# Mutating a minibinder against a DUF1823 protein

The target is a DUF1823 domain-containing protein from Cyanobacteriota.

Target sequence: MGITITDELLWAILKDELSDAEANALVWQALGYVWDEAQSCWKTDLVAPEWRQDYPEPPDFIASRPATVKLTRSIPAPYKQLLKEELGFAGYSINELVPRKTRRATMTNWLLAYRRSQQD

Starting binder: MPSPRELLVEAARELARRTKDENPFFLQALIEGVEEITEEDVERIREYFREELPGNEELFERFLRRFRELRRAVREEERRRRQ

Folding the sequences together gives this model.
């Protein structure tokens, strides 16, 4: 069962209305990571091999630059501008340029690309 | 013939190109905001380079020197136009 990624949810990430933990969880779920509460472990059977190999446990995309870079590079070229084109996100001002914000924007763009790919 | 303002914007584009920033949000913010960068912003941007774009600090410092030259030229052009 796929997750539902609405425009409202994506804007909540961009506006800092969703916590870092909640934003991470959305990306983890979309990547196929499933927390097994009974065994207190991550199940990765649904995770693509290139992700599972590097991250047998899901990474914190906001705290880990290497993880954010891998996420950025996984966005297909046609979808790299979807935040502007589909959501109308104007971007950040120069005084808002901090790693946390741009990493959250990367996660938002990736989720939007993920949503688009499920409709194709 | 490019104006000082156009050269200032181009300097920002060149910095973004040279850093090979794959994150479009940095590129967009730098280009759109280059005329409004304060000295407080300079320190914030320097920290961003250190954390997000390691190894590119020298490029930023070169950009900063060029930015200050061009900003002065923009201000001088504006003064002449008001006279």
């Amino acid at each position: 069962m796929g997750i539902t990624i609405t425009d409202e949810l994506l804007w909540a990430i961009l506006k800092d209305e969703l916590s870092d933990a909640e934003a991470n969880a959305l990306v983890w779920q979309a990547l196929g990571y499933v927390w097994d509460e009974a065994q207190s472990c991550w199940k990765t059977d649904l995770v693509a091999p290139e992700w599972r190999q590097d991250y047998p446990e899901p990474p914190d995309f906001i705290a880990s630059r290497p993880a954010t870079v891998k996420l950025t590079r996984s966005i297909p070229a046609p979808y790299k501008q979807l935040l502007k084109e589909e959501l109308g996100f104007a971007g950040y001002s120069i005084n808002e340029l901090v790693p946390r914000k741009t990493r959250r924007a990367t996660m938002t763009n990736w989720l939007l690309a993920y949503r688009r790919s499920q409709q194709d | 013939m490019p104006s000082p303002r156009e050269l200032l914007v181009e300097a920002a584009r060149e910095l973004a190109r040279r850093t090979k920033d794959e994150n479009p949000f940095f590129l967009q913010a730098l280009i759109e905001g280059v005329e409004e960068i304060t000295e407080e912003d300079v320190e914030r941007i320097r920290e961003y380079f250190r954390e997000e774009l390691p190894g590119n600090e020298e490029l930023f410092e070169r950009f900063l020197r060029r930015f200050r030259e061009l900003r002065r030229a923009v201000r001088e052009e504006e003064r002449r136009r008001r006279q």

All structures and binding outcomes here are predictions from modelling, not measurements.

## Candidate 1: Asn23→Phe

Problem: What's the verdict on Asn23→Phe in the starting binder?

Solution: Very unfavourable, with much weaker predicted binding. Asn23, in a binder loop, hydrogen-bonds to the backbone of target Thr102. Phenylalanine's ring cannot make that bond and may be too bulky here. The mutant cannot be placed reliably on the target, so its contacts are unknown. The starting binder remains the best design so far.

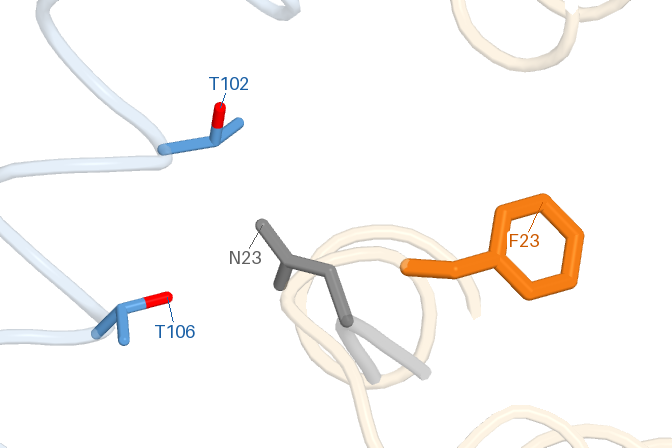
Asn23→Phe near target Thr102 and Thr106, with the old side chain in gray, the new one in orange and target residues in blue. These views use one predicted model apiece and draw its polar contacts as dashes; the text goes by what most predictions agree on, which may be fewer bonds.

## Candidate 2: Ile45→Asp

Problem: State how Ile45→Asp alters the interaction between the binder and the target.

Solution: The predicted interaction is greatly diminished. Ile45, in the binder's third helix, rests against target Ile94. With aspartate, no dependable bound arrangement emerges. A charged group probably pays heavily for giving up water beside a hydrophobic partner. Ile45 stays.

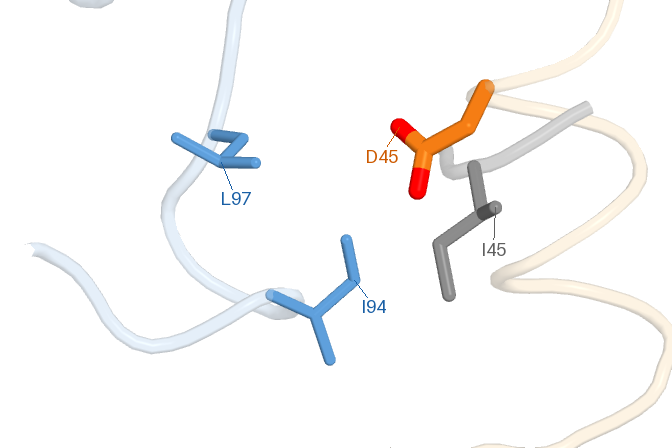
Ile45→Asp beside target Ile94 and Leu97.

## Candidate 3: Glu52→Leu

Problem: Relative to the best design so far, is the Glu52→Leu variant a tighter or a looser binder?

Solution: Far looser, by prediction. Glu52, in the binder's third helix, forms a salt bridge with target Arg103, leans on target Pro99 and hydrogen-bonds through its backbone to target Arg65. Leucine only grazes that Arg65, although binder Asn23 gains packing against target Thr102. An uncharged side chain seems a poor match for a site flanked by arginines. Glu52 is retained.

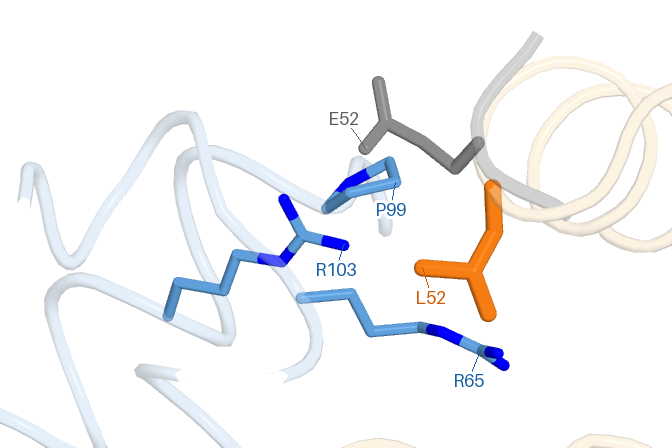
Glu52→Leu with target Arg65, Pro99 and Arg103, the old binder overlaid on the new pose.

## Candidate 4: Asn23→Asp

Problem: Does Asn23→Asp improve or worsen binding to the target?

Solution: It is predicted to improve it. The loop's hydrogen bond to the backbone of target Thr102 gives way to a marginal contact with that residue, so the contacts do not explain the gain. Unlike phenylalanine, aspartate keeps the position small and polar, and its charge may suit the nearby target Arg65. This becomes the best design so far, and Asp23 is carried forward.

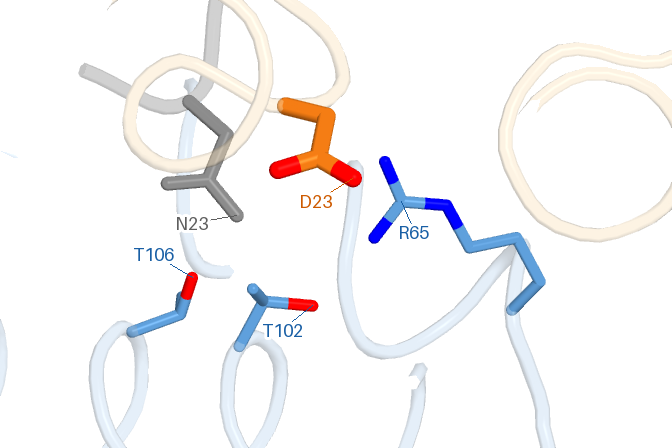
Asn23→Asp near target Arg65, Thr102 and Thr106.

## Candidate 5: Gly33→Asn

Problem: Evaluate the effect of Gly33→Asn on the binder's affinity for the target.

Solution: Predicted affinity decreases. Gly33, in the binder's second helix, makes no lasting target contact, whereas asparagine reaches target Ile94. Binder Phe25 exchanges target Phe89 for Asn109, binder Ala29 loses target Ile94, and binder Glu32 gains a salt bridge with target Lys84. The added polar side chain may nudge the helix out of its hydrophobic seat. Gly33 stays.

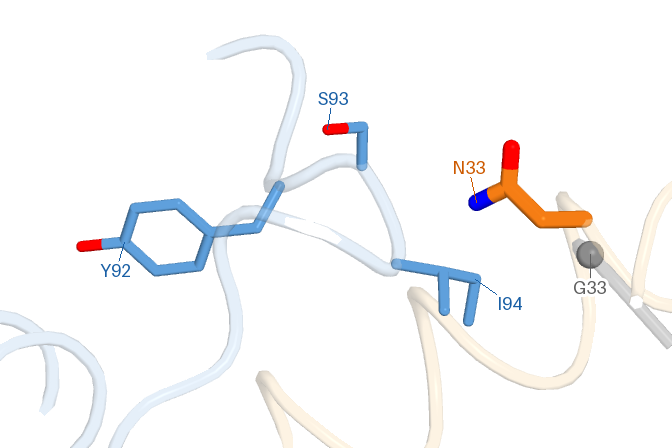
Gly33→Asn beside target Tyr92, Ser93 and Ile94.

## Candidate 6: Phe25→Leu

Problem: What does Phe25→Leu do to the binder's affinity for the target?

Solution: It lowers the computed affinity. Phe25, in the binder's second helix, nestles among target Leu83, Phe89, Thr102 and Ala105. Leucine still meets Leu83 and Ala105 but loses the others. It is hydrophobic too, but apparently too small to fill this pocket as an aromatic ring does. Phe25 is kept.

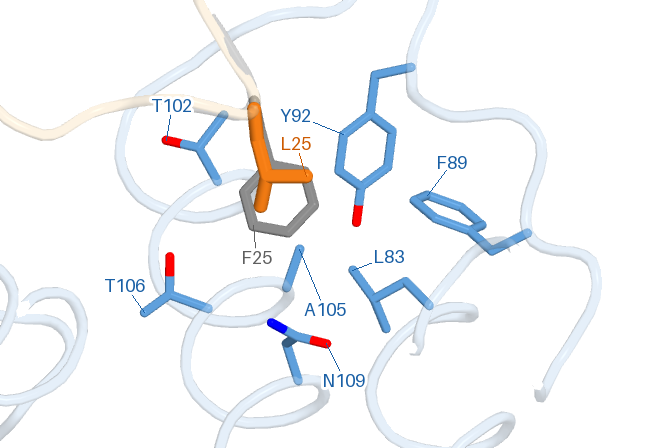
Phe25→Leu among target residues including Leu83, Phe89, Thr102 and Ala105.

## Candidate 7: Glu22→Thr

Problem: What's the verdict on Glu22→Thr?

Solution: Unfavourable, with weaker binding expected. Glu22, in the binder's first helix, lies against target Val69, and so does threonine, leaving the decline unexplained by contacts. Glu22 forms a salt bridge with target Arg73 in the starting design, so its negative charge may help even when that bridge is absent. The mutation is dropped.

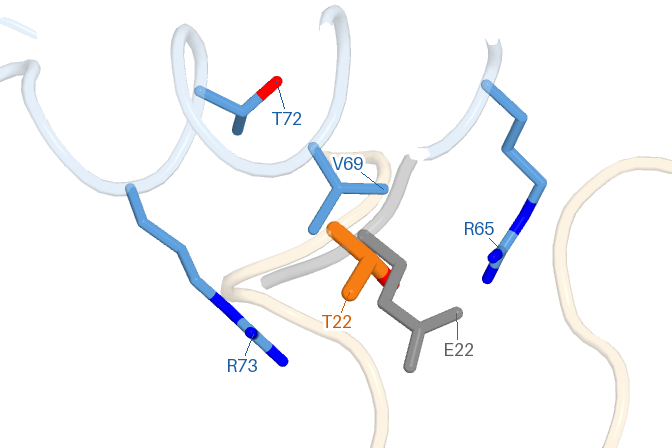
Glu22→Thr near target Arg65, Val69, Thr72 and Arg73.

## Candidate 8: Ile45→Leu

Problem: State how Ile45→Leu alters the interaction between the binder and the target.

Solution: The modelled interaction is enhanced. Both side chains sit against target Ile94, and binder Phe26 actually loses its packing with target Leu97, so no added contact accounts for the gain. Leucine preserves the hydrophobic character that aspartate removes, and it may fit this spot, or the binder's third helix, better than β-branched isoleucine. The best design so far now carries Asn23→Asp + Ile45→Leu.

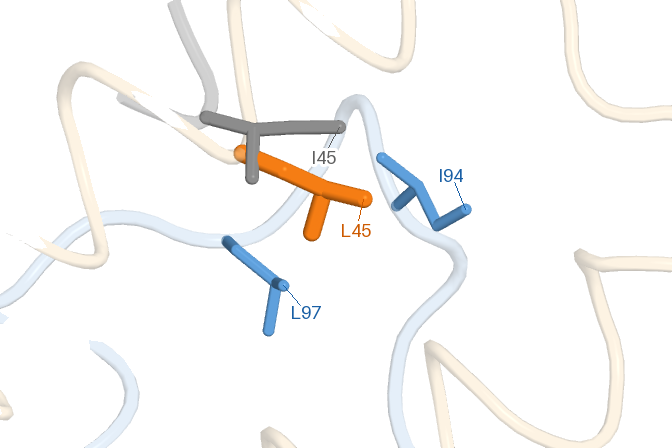
Ile45→Leu beside target Ile94 and Leu97.

## Candidate 9: Phe49→Val

Problem: Relative to the best design so far, is the Phe49→Val variant a tighter or a looser binder?

Solution: Neither; predicted affinity is about the same. At this position in the binder's third helix, neither residue holds a contact with the target. Elsewhere, binder Glu22 gains a salt bridge with target Arg73 and binder Phe26 regains target Leu97. Binder Gln28 loses target Gly91 and Tyr92, and binder Ala29 loses target Ile94. These shifts may offset each other. Phe49 stays.

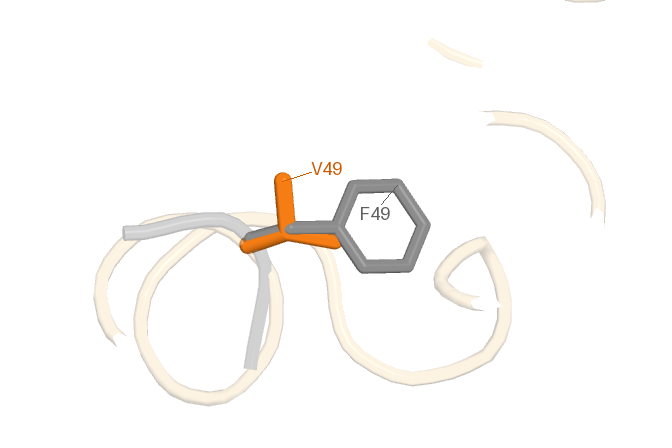
Phe49→Val, with no target residue close enough to be drawn.

## Candidate 10: Gly33→Asn

Problem: Does Gly33→Asn improve or worsen binding now that Leu45 is present?

Solution: It worsens predicted binding again. Binder Gly33 just brushes target Ile94, while asparagine presses against it. Binder Glu22 and Phe26 gain target Arg73 and Leu97, respectively, but binder Phe25 loses target Tyr92, and binder Gln28 loses target Gly91 and its hydrogen bond to the Tyr92 backbone. In both backgrounds, the new contact seems to disturb neighbours along the second helix. Gly33 is kept.

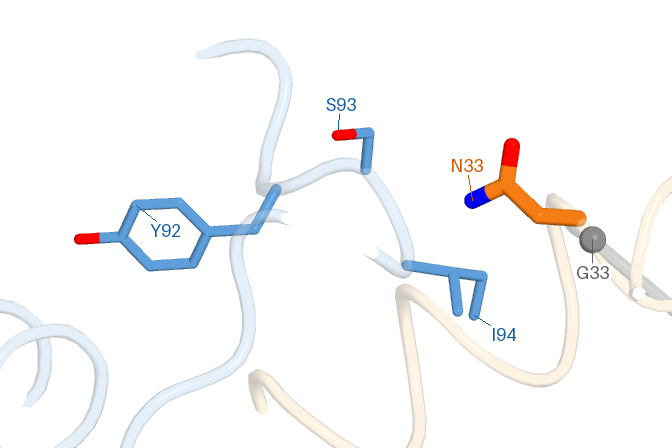
Gly33→Asn in the Leu45 background, beside target Tyr92, Ser93 and Ile94.

## Candidate 11: Asp41→Ser

Problem: Evaluate the effect of Asp41→Ser on the binder's affinity for the target.

Solution: Computed affinity decreases. Asp41, in the binder's third helix, lies against target Ile94; serine instead hydrogen-bonds to target Asn95. Binder Phe26 picks up target Ile94 and Leu97, and the backbone of binder Glu36 bonds to Asn95. However, binder Phe25 and Gln28 both lose target Tyr92, and Gln28 also loses target Gly91. The binder appears to shift, and the new bonds seem not to repay the cost. Asp41 stays.

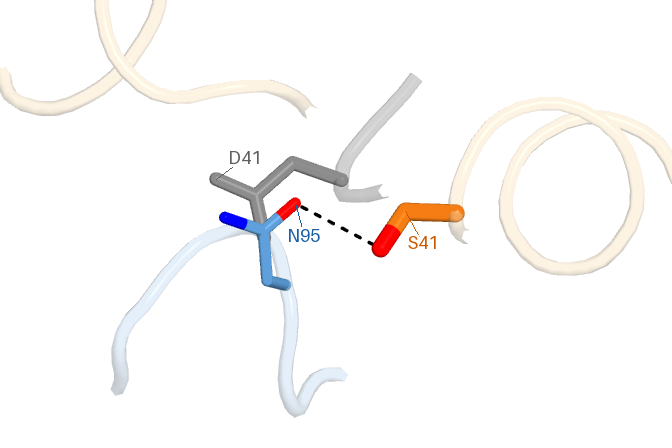
Asp41→Ser with target Asn95, the old binder overlaid on the new pose.

## Candidate 12: Glu52→Asp

Problem: What does Glu52→Asp do to the binder's affinity for the target?

Solution: It sharply lowers predicted affinity. Binder Glu52 now forms salt bridges with both target Arg65 and Arg103. Aspartate keeps Arg103, the contact with target Pro99 and the backbone hydrogen bond to Arg65, but loses the salt bridge and packing with Arg65. Binder Gln28 also lets go of target Gly91 and Tyr92, while binder Glu22 gains target Arg73. Taken with the leucine result, this suggests that the site needs both negative charge and glutamate's reach. Glu52 is retained.

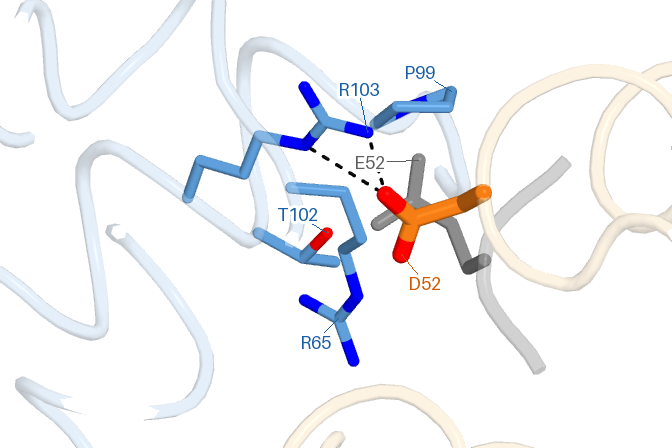
Glu52→Asp among target Arg65, Pro99, Thr102 and Arg103.

## Candidate 13: Glu69→Val

Problem: What's the verdict on Glu69→Val in the binder?

Solution: Unfavourable, with weaker modelled binding. Neither residue engages the target from this position in the binder's fourth helix. Still, binder Arg44 loses its packing and hydrogen bond with target Asn95, while binder Glu22 gains a salt bridge with target Arg73. The effect is presumably indirect, perhaps because valine is less suited to a helix. The mutation is discarded.

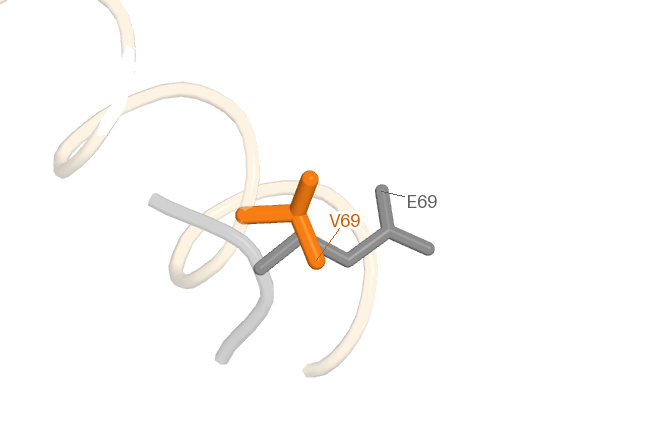
Glu69→Val, with no target residue close enough to be drawn.

## Candidate 14: Arg65→Glu

Problem: State how Arg65→Glu in the binder alters its interaction with the target.

Solution: It leaves the predicted interaction essentially unaltered. The binder's own Arg65 sits in its fourth helix, where neither arginine nor glutamate makes a persistent target contact. Reversing a charge this far from the interface appears to matter little. The best design so far is unchanged.

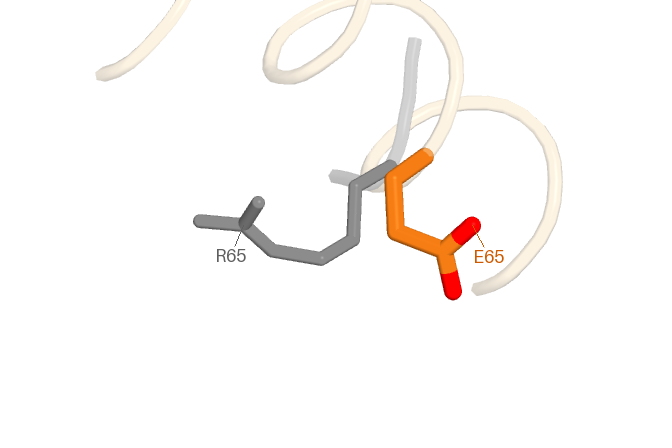
Binder Arg65→Glu, with no target residue close enough to be drawn.

## Candidate 15: Pro24→Val

Problem: Relative to the best design so far, is the Pro24→Val variant a tighter or a looser binder?

Solution: Much looser, in the prediction. Pro24, at the start of the binder's second helix, rests on target Thr72; valine instead makes only glancing contact with target Lys80. Binder Phe25 loses target Tyr92 and binder Gln28 loses target Gly91 and Tyr92, though binder Glu22 gains target Arg73. Proline's rigid ring probably sets the start of the helix and positions the residues that follow. Pro24 stays.

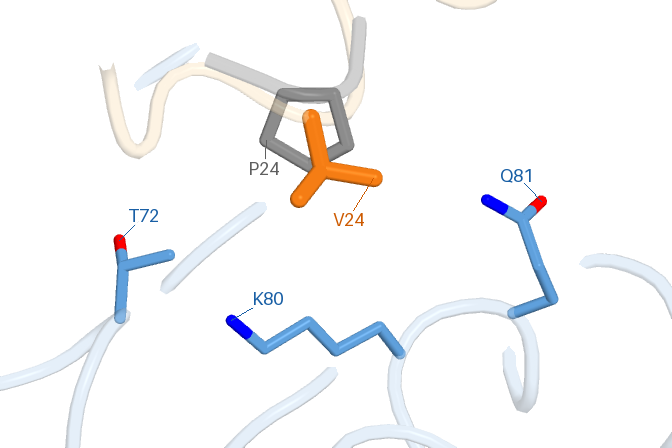
Pro24→Val near target Thr72, Lys80 and Gln81.

## Candidate 16: Arg44→Met

Problem: Does Arg44→Met improve or worsen binding to the target?

Solution: It is expected to worsen it. Arg44, in the binder's third helix, lies along target Asn95 and hydrogen-bonds to its backbone. Methionine preserves the packing but has no side-chain hydrogen-bond donor, which likely explains the decline. Arg44 is kept.

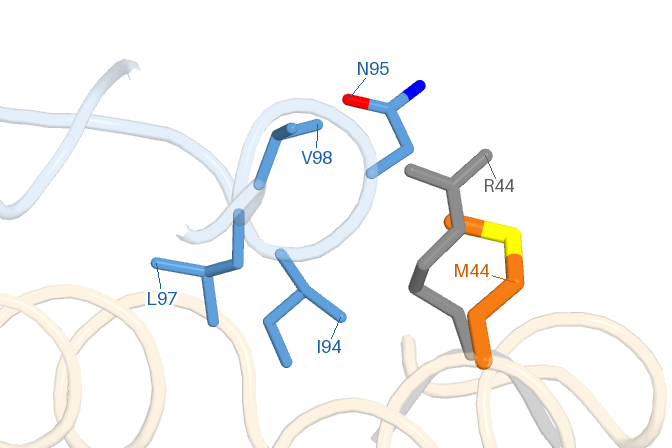
Arg44→Met beside target Ile94, Asn95, Leu97 and Val98.

## Candidate 17: Phe26→Val

Problem: Evaluate the effect of Phe26→Val on the binder's affinity for the target.

Solution: Predicted affinity decreases. Both residues merely skim target Leu97 from the binder's second helix, and binder Gln28 even gains a hydrogen bond to the backbone of target Ala90. The contacts do not explain the loss; the larger ring may support the binder's own fold. Phe26 stays.

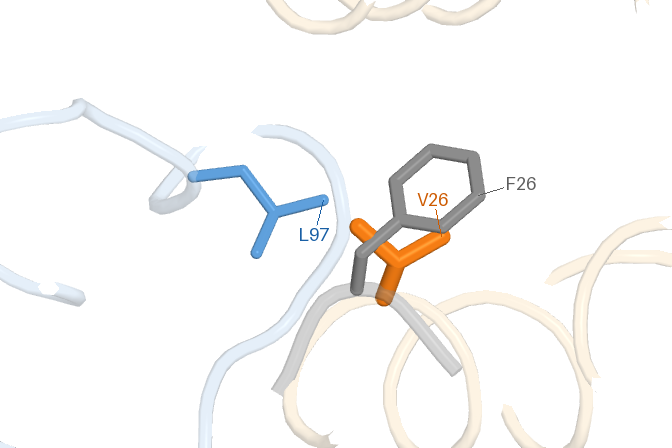
Phe26→Val beside target Leu97.

## The overall best design

The best design is candidate 8, carrying Asn23→Asp + Ile45→Leu. It is predicted to bind far better than the starting binder, with a confidently modelled interface.

Final sequence: MPSPRELLVEAARELARRTKDEDPFFLQALIEGVEEITEEDVERLREYFREELPGNEELFERFLRRFRELRRAVREEERRRRQ

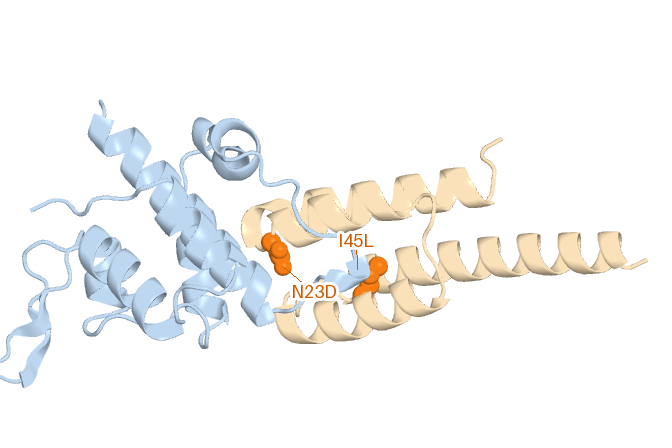
The final complex, with the target in pale blue, the binder in pale orange and the Asn23→Asp + Ile45→Leu side chains as orange spheres.

## What this target wants from a binder

The predictions favour hydrophobic contact in two places. An aromatic ring at binder position 25 fills the pocket formed by target Leu83, Phe89, Tyr92, Thr102, Ala105 and Thr106, with binder Pro24 alongside on target Thr72. Target Ile94 is surrounded by binder Ala29, Ile37, Asp41 and Leu45, with leucine the best residue tried at 45.

They also favour well-placed polar groups. Binder Glu52 reaches both target Arg65 and Arg103, binder Arg44 bonds to the backbone of target Asn95, and acidic residues are preferred at binder positions 22 and 23. Binder Gln28 bonds to the backbone of target Tyr92, binder Tyr48 covers target Leu97, Val98 and Pro99 while bonding to Thr102, and binder Glu51 pairs with target Arg103, although these positions are not tested by mutation.

On the binder, the predictions argue most strongly against a bulky ring at 23, a negative charge at 45, losing proline at 24, and a shorter or uncharged residue at 52. They also discourage shrinking Phe25 or Phe26, enlarging Gly33, and putting serine at 41 or valine at 69. A new contact or a conservative substitution is no guarantee of better predicted binding.